Design review of an antibody Fv against pilus assembly protein PilZ

The binder covered a surface of the pilus assembly protein PilZ that ran from the start of the chain, across a largely hydrophobic face of strands, to a cluster of acidic side chains. All structures were models, and whether a substitution strengthened, weakened or preserved binding was decided by computation, without measurement.

Target sequence: MSGNILKVGFSNKNELAKAYIKQFKNGGIFVLDNHTLELGDEVFLIISLPEGNEPLAISGKVFWVSPSSAVGYRAGIGVQFNADRAGQDARSRIEVMLGGLLQNNMLEYYTF

Starting Fv: VH: EVQLQQSGAELVRPGALVKLSCKASGFTFTKYRMHWVKQRPEQGLELIGWISPRKGKTIYDPKFQDKASITADTSSNTAYLQLSSLTSEDTAVYYCARERPPGLDYWGQGTTLTVSS VL: DIKMTQSPSSMSASLGESVTITCKASRDIDKWLSWYQQKPWKSPKTLIYYATFLADGVPSRFSGSGSGQDYSLTISSLESDDTATYYCLQVYKDPWTFGSGTKLELK

The two are predicted to dock like this:
Amino acid sequence: MSGNILKVGFSNKNELAKAYIKQFKNGGIFVLDNHTLELGDEVFLIISLPEGNEPLAISGKVFWVSPSSAVGYRAGIGVQFNADRAGQDARSRIEVMLGGLLQNNMLEYYTF
Amino acid sequence: EVQLQQSGAELVRPGALVKLSCKASGFTFTKYRMHWVKQRPEQGLELIGWISPRKGKTIYDPKFQDKASITADTSSNTAYLQLSSLTSEDTAVYYCARERPPGLDYWGQGTTLTVSS
Amino acid sequence: DIKMTQSPSSMSASLGESVTITCKASRDIDKWLSWYQQKPWKSPKTLIYYATFLADGVPSRFSGSGSGQDYSLTISSLESDDTATYYCLQVYKDPWTFGSGTKLELK
């Protein structure tokens, strides 16, 4: 198996909205745990969307890492999608699915 | 610009030892696993193994475990392939390649090794 | 080890045609497959990863498909520059293994 493969699934649109990072240049997703990954690490994401369609498969880089032992934070990493065709298609599909839920700010979940 | 610059061609005798190098530039060396690939004349490609430069972890194809040793020097951004007890079966072109999950995305130019009595 | 059976071993085709190269894995590899192009005296170049995704800079006339054990590379609108040997690579399980290659010649 290649290194840094991340599988993440969302049971509903609200959970996806909490994890989606619209503030990243190319969009991104927050993935719980994965404390061995560091900023700039290349990852390949397999994302299971709530509608039960075929998973998204996209390349990305770790762009955010939760502070270690930080009070009020969920431990995890923020992965920015790469600016390739797969990443652009994934961003568009997620943003269309979320619609008005794009008002949710992923950073709120990092800073608790 | 991502580049993998490999060392020059080698002509060596059977039983000798050789160390091939692959110098990386244009990317953060410690963020990528580095693979070594063998290609014998008129034959296909074979993966020898890989190294994680950050962790020092290596994985080998079992048929190369007693033949090859892969190392990395993070201060010089260089990966190495050492081949021991050379025979004519080791005559090949050797490539280094960078792993960008989920596969290999950049390849060195290759180093030709000729084992001749 | 996972054996990759690639076919055909060689083929000829004309400019503008479409060709398909296949790889069969000895077990289910769950789309963990890449395709590579190697021109004579050159190092391999990545074409496709995760069975269907184009690597950066690869023209859309290259496409990959498949799942389970059966995978294909299709090259449409063939150009003279497509003369090369094509390899599949399974990245499902160490050791990673290549197919035997398909040599494509343009008439």
């Amino acid at each position: 198996m290649s290194g840094n493969i991340l599988k993440v699934g969302f049971s509903n649109k609200n959970e996806l909205a909490k994890a989606y990072i619209k503030q990243f240049k190319n969009g991104g997703i927050f993935v719980l745990d994965n404390h061995t990954l560091e900023l700039g690490d290349e990852v390949f994401l397999i994302i299971s969307l709530p509608e039960g369609n075929e998973p998204l498969a996209i390349s990305g880089k770790v762009f955010w890492v939760s502070p270690s032992s930080a009070v009020g934070y969920r431990a995890g990493i923020g992965v920015q999608f790469n600016a390739d065709r797969a990443g652009q298609d994934a961003r568009s599909r997620i943003e269309v699915m979320l619609g008005g839920l794009l008002q949710n700010n992923m950073l709120e979940y990092y800073t608790f | 610009e991502v580049q993998l610059q490999q060392s020059g061609a080698e002509l060596v005798r059977p039983g000798a030892l050789v160390k091939l190098s692959c110098k990386a530039s244009g990317f953060t060396f410690t963020k990528y696993r580095m693979h070594w690939v063998k290609q014998r004349p008129e034959q296909g490609l074979e993966l020898i193994g890989w190294i994680s430069p950050r962790k020092g972890k290596t994985i080998y194809d079992p048929k190369f475990q007693d033949k090859a040793s892969i190392t990395a020097d993070t201060s010089s951004n260089t990966a190495y392939l050492q081949l021991s007890s050379l025979t004519s079966e080791d005559t090949a072109v050797y490539y280094c390649a960078r792993e960008r999950p989920p596969g290999l995305d950049y390849w060195g130019q290759g180093t030709t090794l000729t084992v001749s009595s | 080890d996972i054996k990759m059976t690639q076919s055909p071993s060689s083929m000829s085709a004309s400019l503008g045609e479409s060709v398909t190269i296949t790889c069969k894995a000895s077990r289910d590899i769950d789309k963990w497959l890449s395709w590579y192009q190697q021109k004579p005296w050159k190092s391999p170049k990545t074409l496709i990863y995760y069975a269907t995704f184009l690597a950066d800079g690869v023209p859309s006339r290259f496409s990959g498909s498949g799942s389970g054990q059966d995978y294909s590379l299709t090259i449409s609108s063939l150009e003279s520059d497509d003369t090369a040997t094509y390899y599949c690579l399974q990245v499902y399980k160490d050791p990673w293994t290549f197919g035997s290659g398909t040599k494509l010649e343009l008439k």

Binder residues carry H: for the heavy chain or L: for the light chain, while target residues have no prefix. Numbering is sequential along each chain and follows no antibody scheme. Each mutant was made from, and compared with, the working design, meaning the best one up to that point.

The H:E99→T substitution was predicted to reduce affinity for the target sharply. In CDR-H3, the glutamate had rested against S2 and hydrogen-bonded to it and to the backbone of G3. The mutant could not be placed on the target with confidence. Threonine is shorter and uncharged, so it probably could not replace the carboxylate that held the start of the target chain.

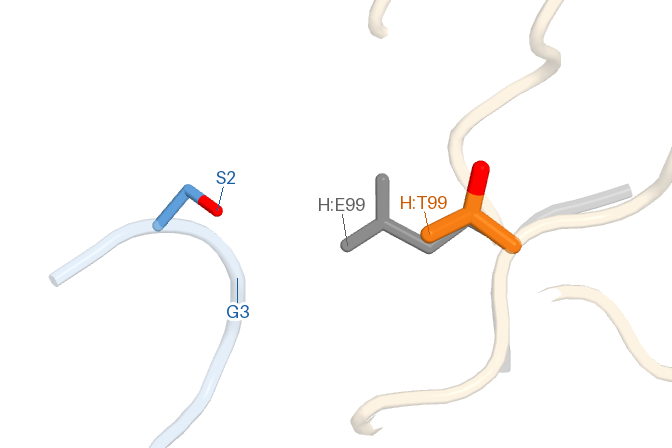
H:E99→T near target S2 and G3, with the old side chain in gray, the new one in orange and target residues in blue. Each close-up shows one of several predicted models, with close polar atoms joined by dashes; the text counts only contacts that most of the models share.

The binder with L:K93→Y was predicted to underperform the working design by a wide margin. This CDR-L3 lysine had only grazed M1, yet with tyrosine no reliable binding arrangement emerged. So faint a contact did not explain so large a loss.

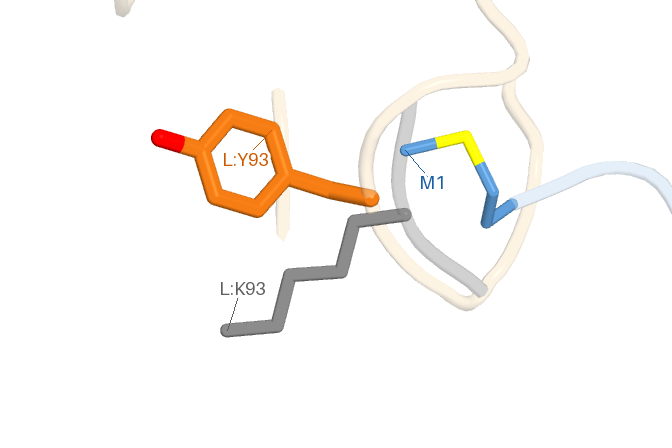
L:K93→Y near target M1, with the mutant laid onto the earlier design's pose.

As far as modelled binding went, H:R54→L was highly detrimental. The CDR-H2 arginine had lain against E38 and formed salt bridges with E38 and D41, whereas the leucine mutant had no dependable placement. A hydrocarbon side chain offers nothing to carboxylates, which made the missing positive charge the likely cause.

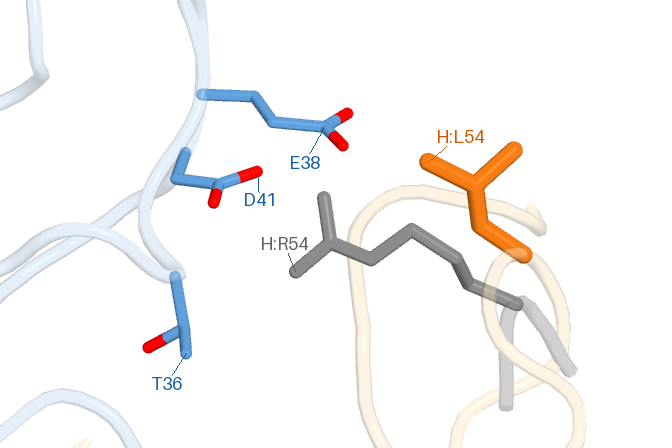
H:R54→L beside target T36, E38 and D41.

For the H:K31→S mutant, predicted binding deteriorated severely. From CDR-H1, the lysine had paired with E38 and D41, hydrogen-bonded to the backbone of L39 and packed against G40 and D41. With serine, the model did not settle on a convincing complex. Serine can hydrogen-bond, but it apparently lacked the reach and charge that this acidic cluster required.

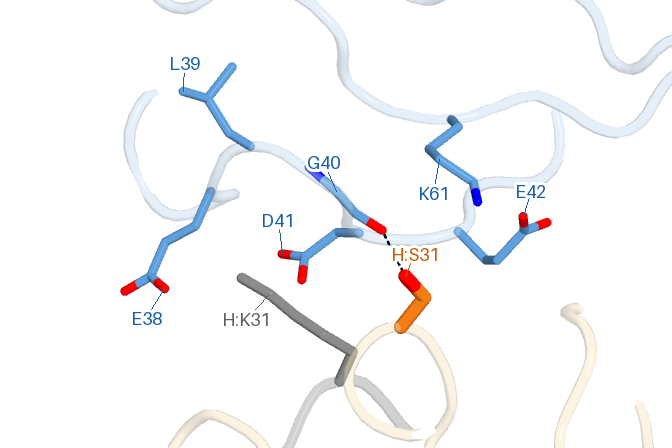
H:K31→S with target E38, L39, G40, D41 and E42.

L:W32→F made computed binding stronger. The CDR-L1 tryptophan had covered M1, I5, F44 and I46. Phenylalanine gave up F44 but kept the rest, and nearby L:D30 gained a salt bridge with K7. The smaller ring may have sat more comfortably on this hydrophobic patch, although the contacts alone did not establish why it did better. The substitution was carried into the working design.

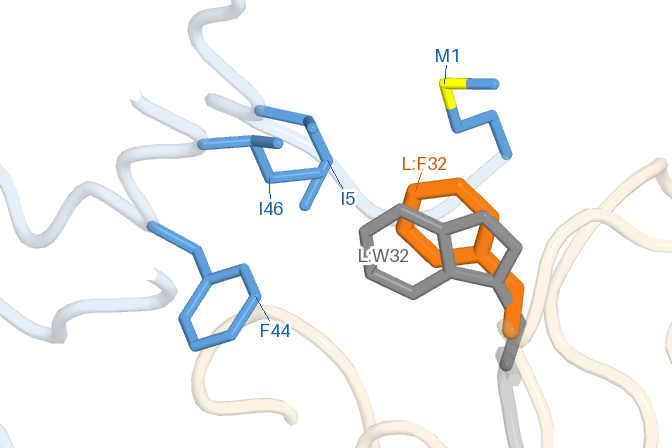
L:W32→F against target M1, I5, F44 and I46.

The L:W96→L substitution lowered the predicted affinity. Tryptophan in this CDR-L3 position had packed against S2, which leucine hardly reached, and L:Y92 also lost its packing on M1. The broad ring probably helped to seat the first residues of the target in a way that a smaller, branched side chain could not.

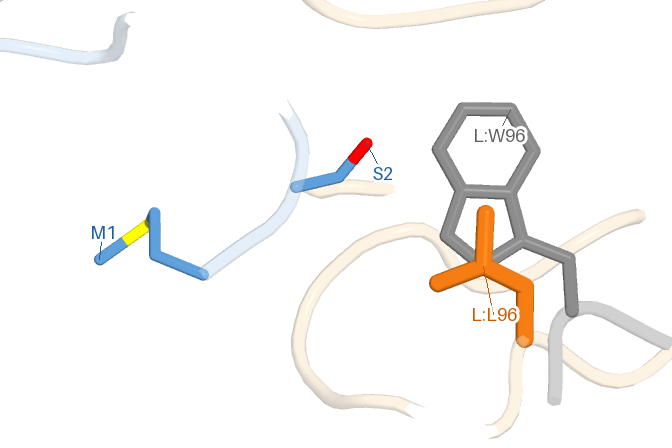
L:W96→L near target M1 and S2.

The binder with H:T30→R was expected to outbind the working design. Threonine had made no lasting contact from this CDR-H1 position, while arginine formed a salt bridge with E38. Elsewhere, H:R33 gained a hydrogen bond to the backbone of M1, L:F32 packed on K7 and L:W96 on M1, although H:K31 no longer packed on D41. A long, positive side chain plausibly suited a position within reach of the acidic cluster. It joined L:F32 in the working design.

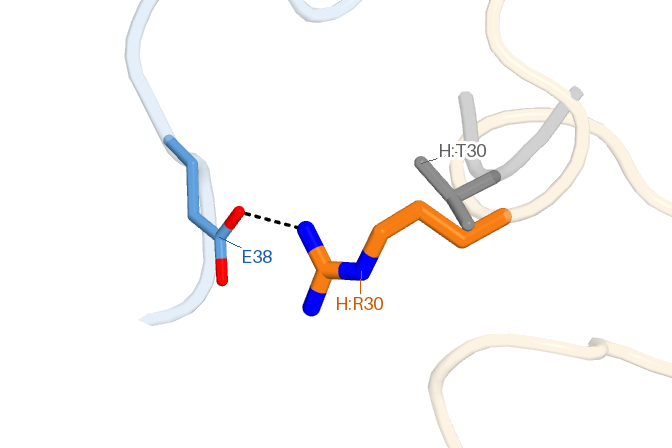
H:T30→R beside target E38.

In terms of predicted binding, H:R100→K was roughly neutral. The CDR-H3 arginine had both packed against E42 and formed a salt bridge with it, and lysine kept only the packing. That particular bridge therefore seemed dispensable, at least while a long, positive side chain remained. The working design kept its arginine.

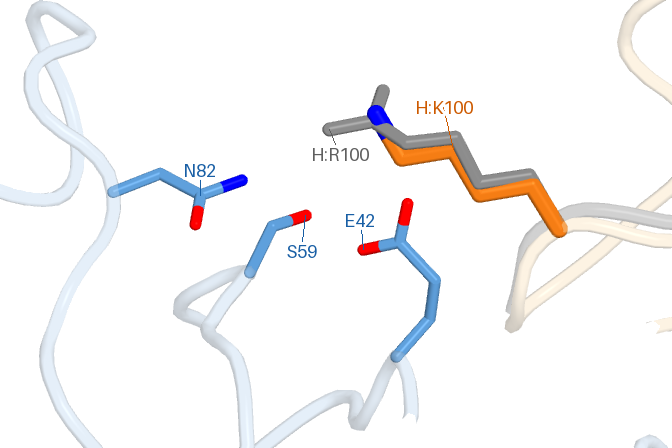
H:R100→K with target E42, S59 and N82.

For the H:R54→V mutant, modelled binding deteriorated. Valine made no steady contact in place of the arginine's packing on E38 and salt bridges to E38 and D41. H:P101 gained packing on G3, but L:W96 lost M1, and L:D56 came close to the similarly charged D84. As with leucine, removing a positive charge from the acidic cluster was the likely problem.

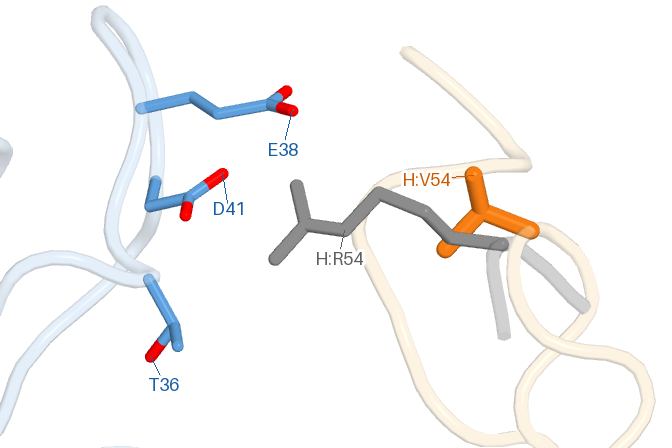
H:R54→V beside target T36, E38 and D41.

H:R98→S weakened binding in the prediction. This arginine at the base of CDR-H3 had only brushed E42, and serine had no stable contact. However, H:R100 also lost both its packing and its salt bridge with E42. H:R98 may thus have worked indirectly, by supporting the loop or adding positive charge near E42.

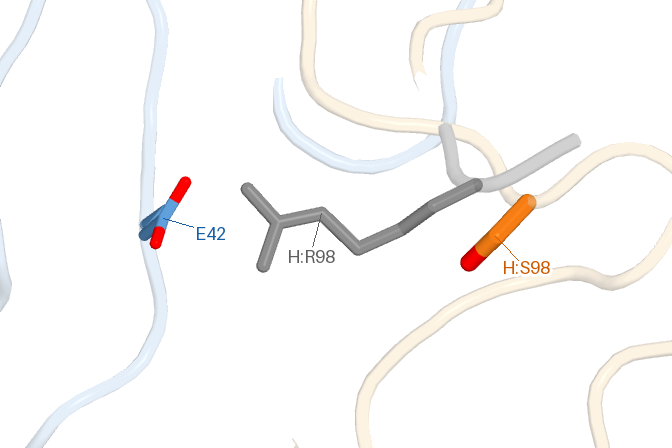
H:R98→S near target E42.

The H:P102→F substitution cut the computed affinity drastically. The CDR-H3 proline had packed on F44, and the phenylalanine mutant yielded no trustworthy complex. Although an aromatic ring might seem a good partner for F44, it may have been too bulky here, or the loop may have needed proline's backbone restraint.

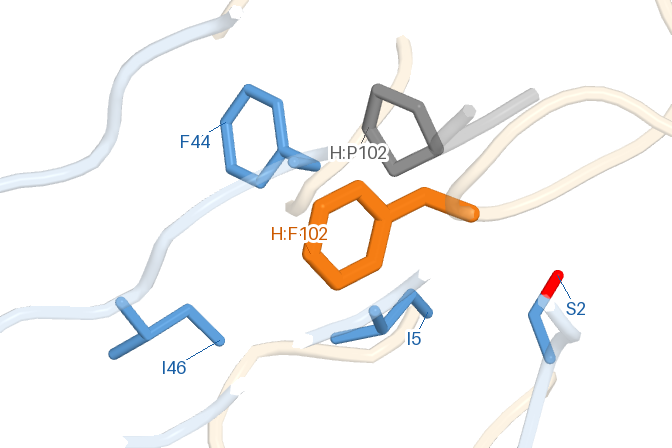
H:P102→F among target S2, I5, F44 and I46.

The binder with H:P102→E fell far short of the working design in predicted binding. Glutamate still packed on F44 and added a hydrogen bond to S59. H:R100 also bonded to S59, and H:P101 packed on E42 and V43. Against this, H:E99 lost its hydrogen bond and packing with S2, and H:R33 lost its bond to the backbone of M1. The new contacts apparently could not compensate for a looser hold on the start of the target chain. Since two very different replacements fared badly, proline's role in shaping the loop was the simplest common explanation.

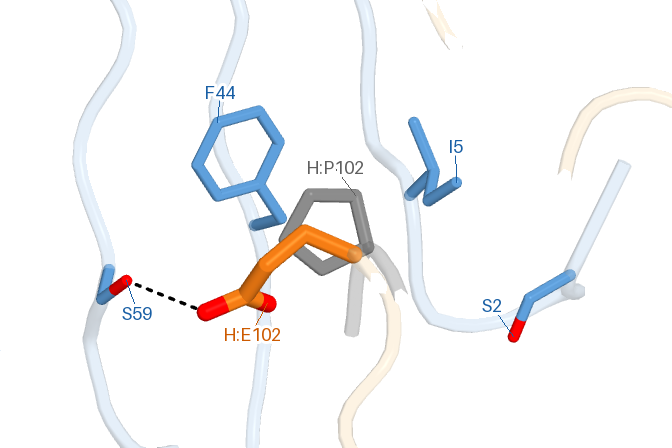
H:P102→E among target S2, I5, F44 and S59.

As far as computed binding was concerned, L:D30→S was about neutral. The CDR-L1 aspartate's salt bridge to K7 disappeared, and serine made no steady contact in its place. This suggested that the bridge contributed little and was unlikely to account for the earlier gain from L:W32→F. The aspartate was retained.

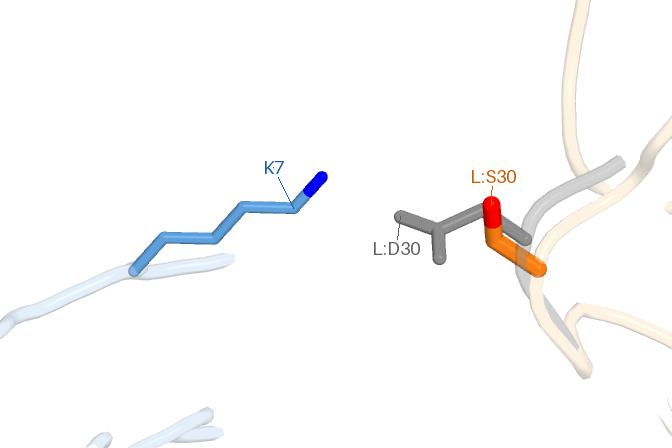
L:D30→S near target K7.

For the L:V91→A mutant, predicted binding persisted essentially unchanged. Valine and alanine alike made only glancing contact with M1 and S2 from CDR-L3, so trimming the side chain probably removed little that the target used. The working design stayed as it was.

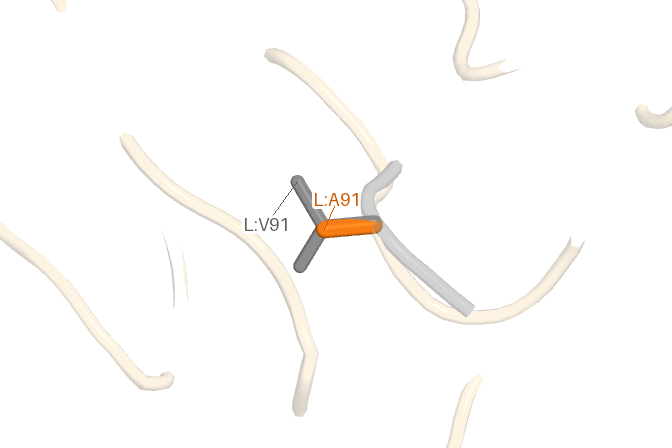
L:V91→A, with no target residue close enough to be drawn.

H:R54→T made the expected binding weaker. Threonine held no steady contact where arginine had engaged E38 and D41. H:K31 regained its packing on D41, but L:W96 lost its packing on M1. A polar hydroxyl thus did not rescue the position, and all the replacements tried there pointed to a need for arginine's length and charge. Valine and threonine cost less than leucine had, perhaps because H:R30 now also held E38, but both the side chain and the background differed.

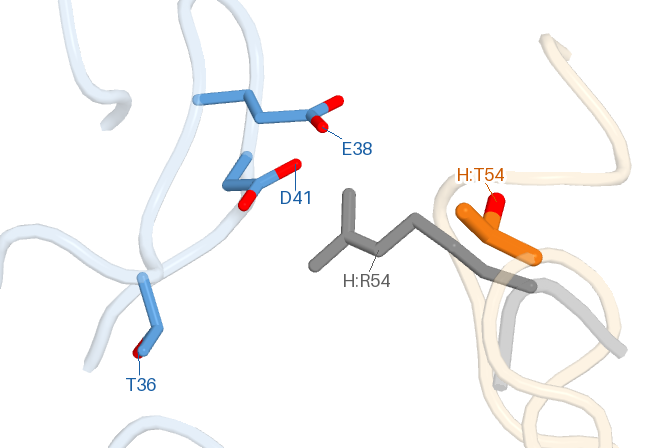
H:R54→T beside target T36, E38 and D41.

The best design overall combined L:W32→F with H:T30→R. It was predicted to bind far better than the starting Fv, with moderate confidence in the modelled interface.

Final Fv: VH: EVQLQQSGAELVRPGALVKLSCKASGFTFRKYRMHWVKQRPEQGLELIGWISPRKGKTIYDPKFQDKASITADTSSNTAYLQLSSLTSEDTAVYYCARERPPGLDYWGQGTTLTVSS VL: DIKMTQSPSSMSASLGESVTITCKASRDIDKFLSWYQQKPWKSPKTLIYYATFLADGVPSRFSGSGSGQDYSLTISSLESDDTATYYCLQVYKDPWTFGSGTKLELK

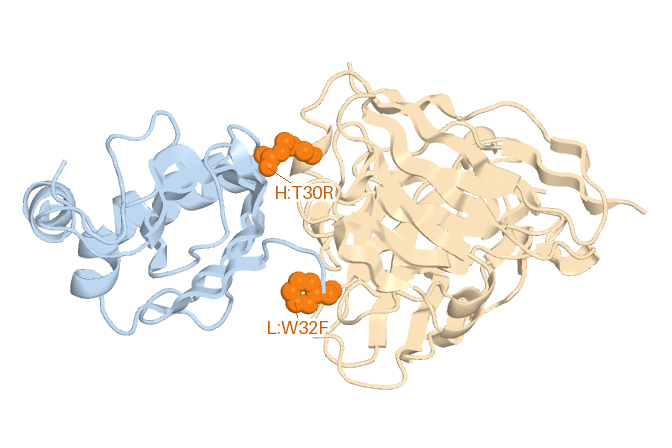
The whole final complex, with the target in pale blue, the binder in pale orange and the side chains that differ from the start as orange spheres.

On this target, the predictions favored long, positive side chains facing E38 and D41. H:K31 and H:R54 carried that part of the interface and H:R30 added to it, while short or hydrophobic replacements at H:K31 or H:R54 were costly. Near E42, they favored keeping H:R98 and accepted either arginine or lysine at H:R100.

At the start of the target chain, the predictions favored the carboxylate of H:E99 for S2 and G3, and the large ring of L:W96 for M1 and S2. Over M1, I5 and I46, phenylalanine at L:32 was preferred to tryptophan. L:Y49, L:Y50 and L:F53 supplied further aromatic cover across F44, I46, A57 and A86, but were never varied. Beside F44, H:P102 was best left as proline, with both a bulky aromatic and an acid to be avoided.

L:D30 and L:V91 tolerated smaller side chains, but tyrosine at L:K93 and serine at H:R98 showed that a faint contact did not make a position safe to change. Overall, the predictions favored positive charge at the acidic cluster, a moderately sized ring on the hydrophobic patch and an undisturbed hold on the target's first residues.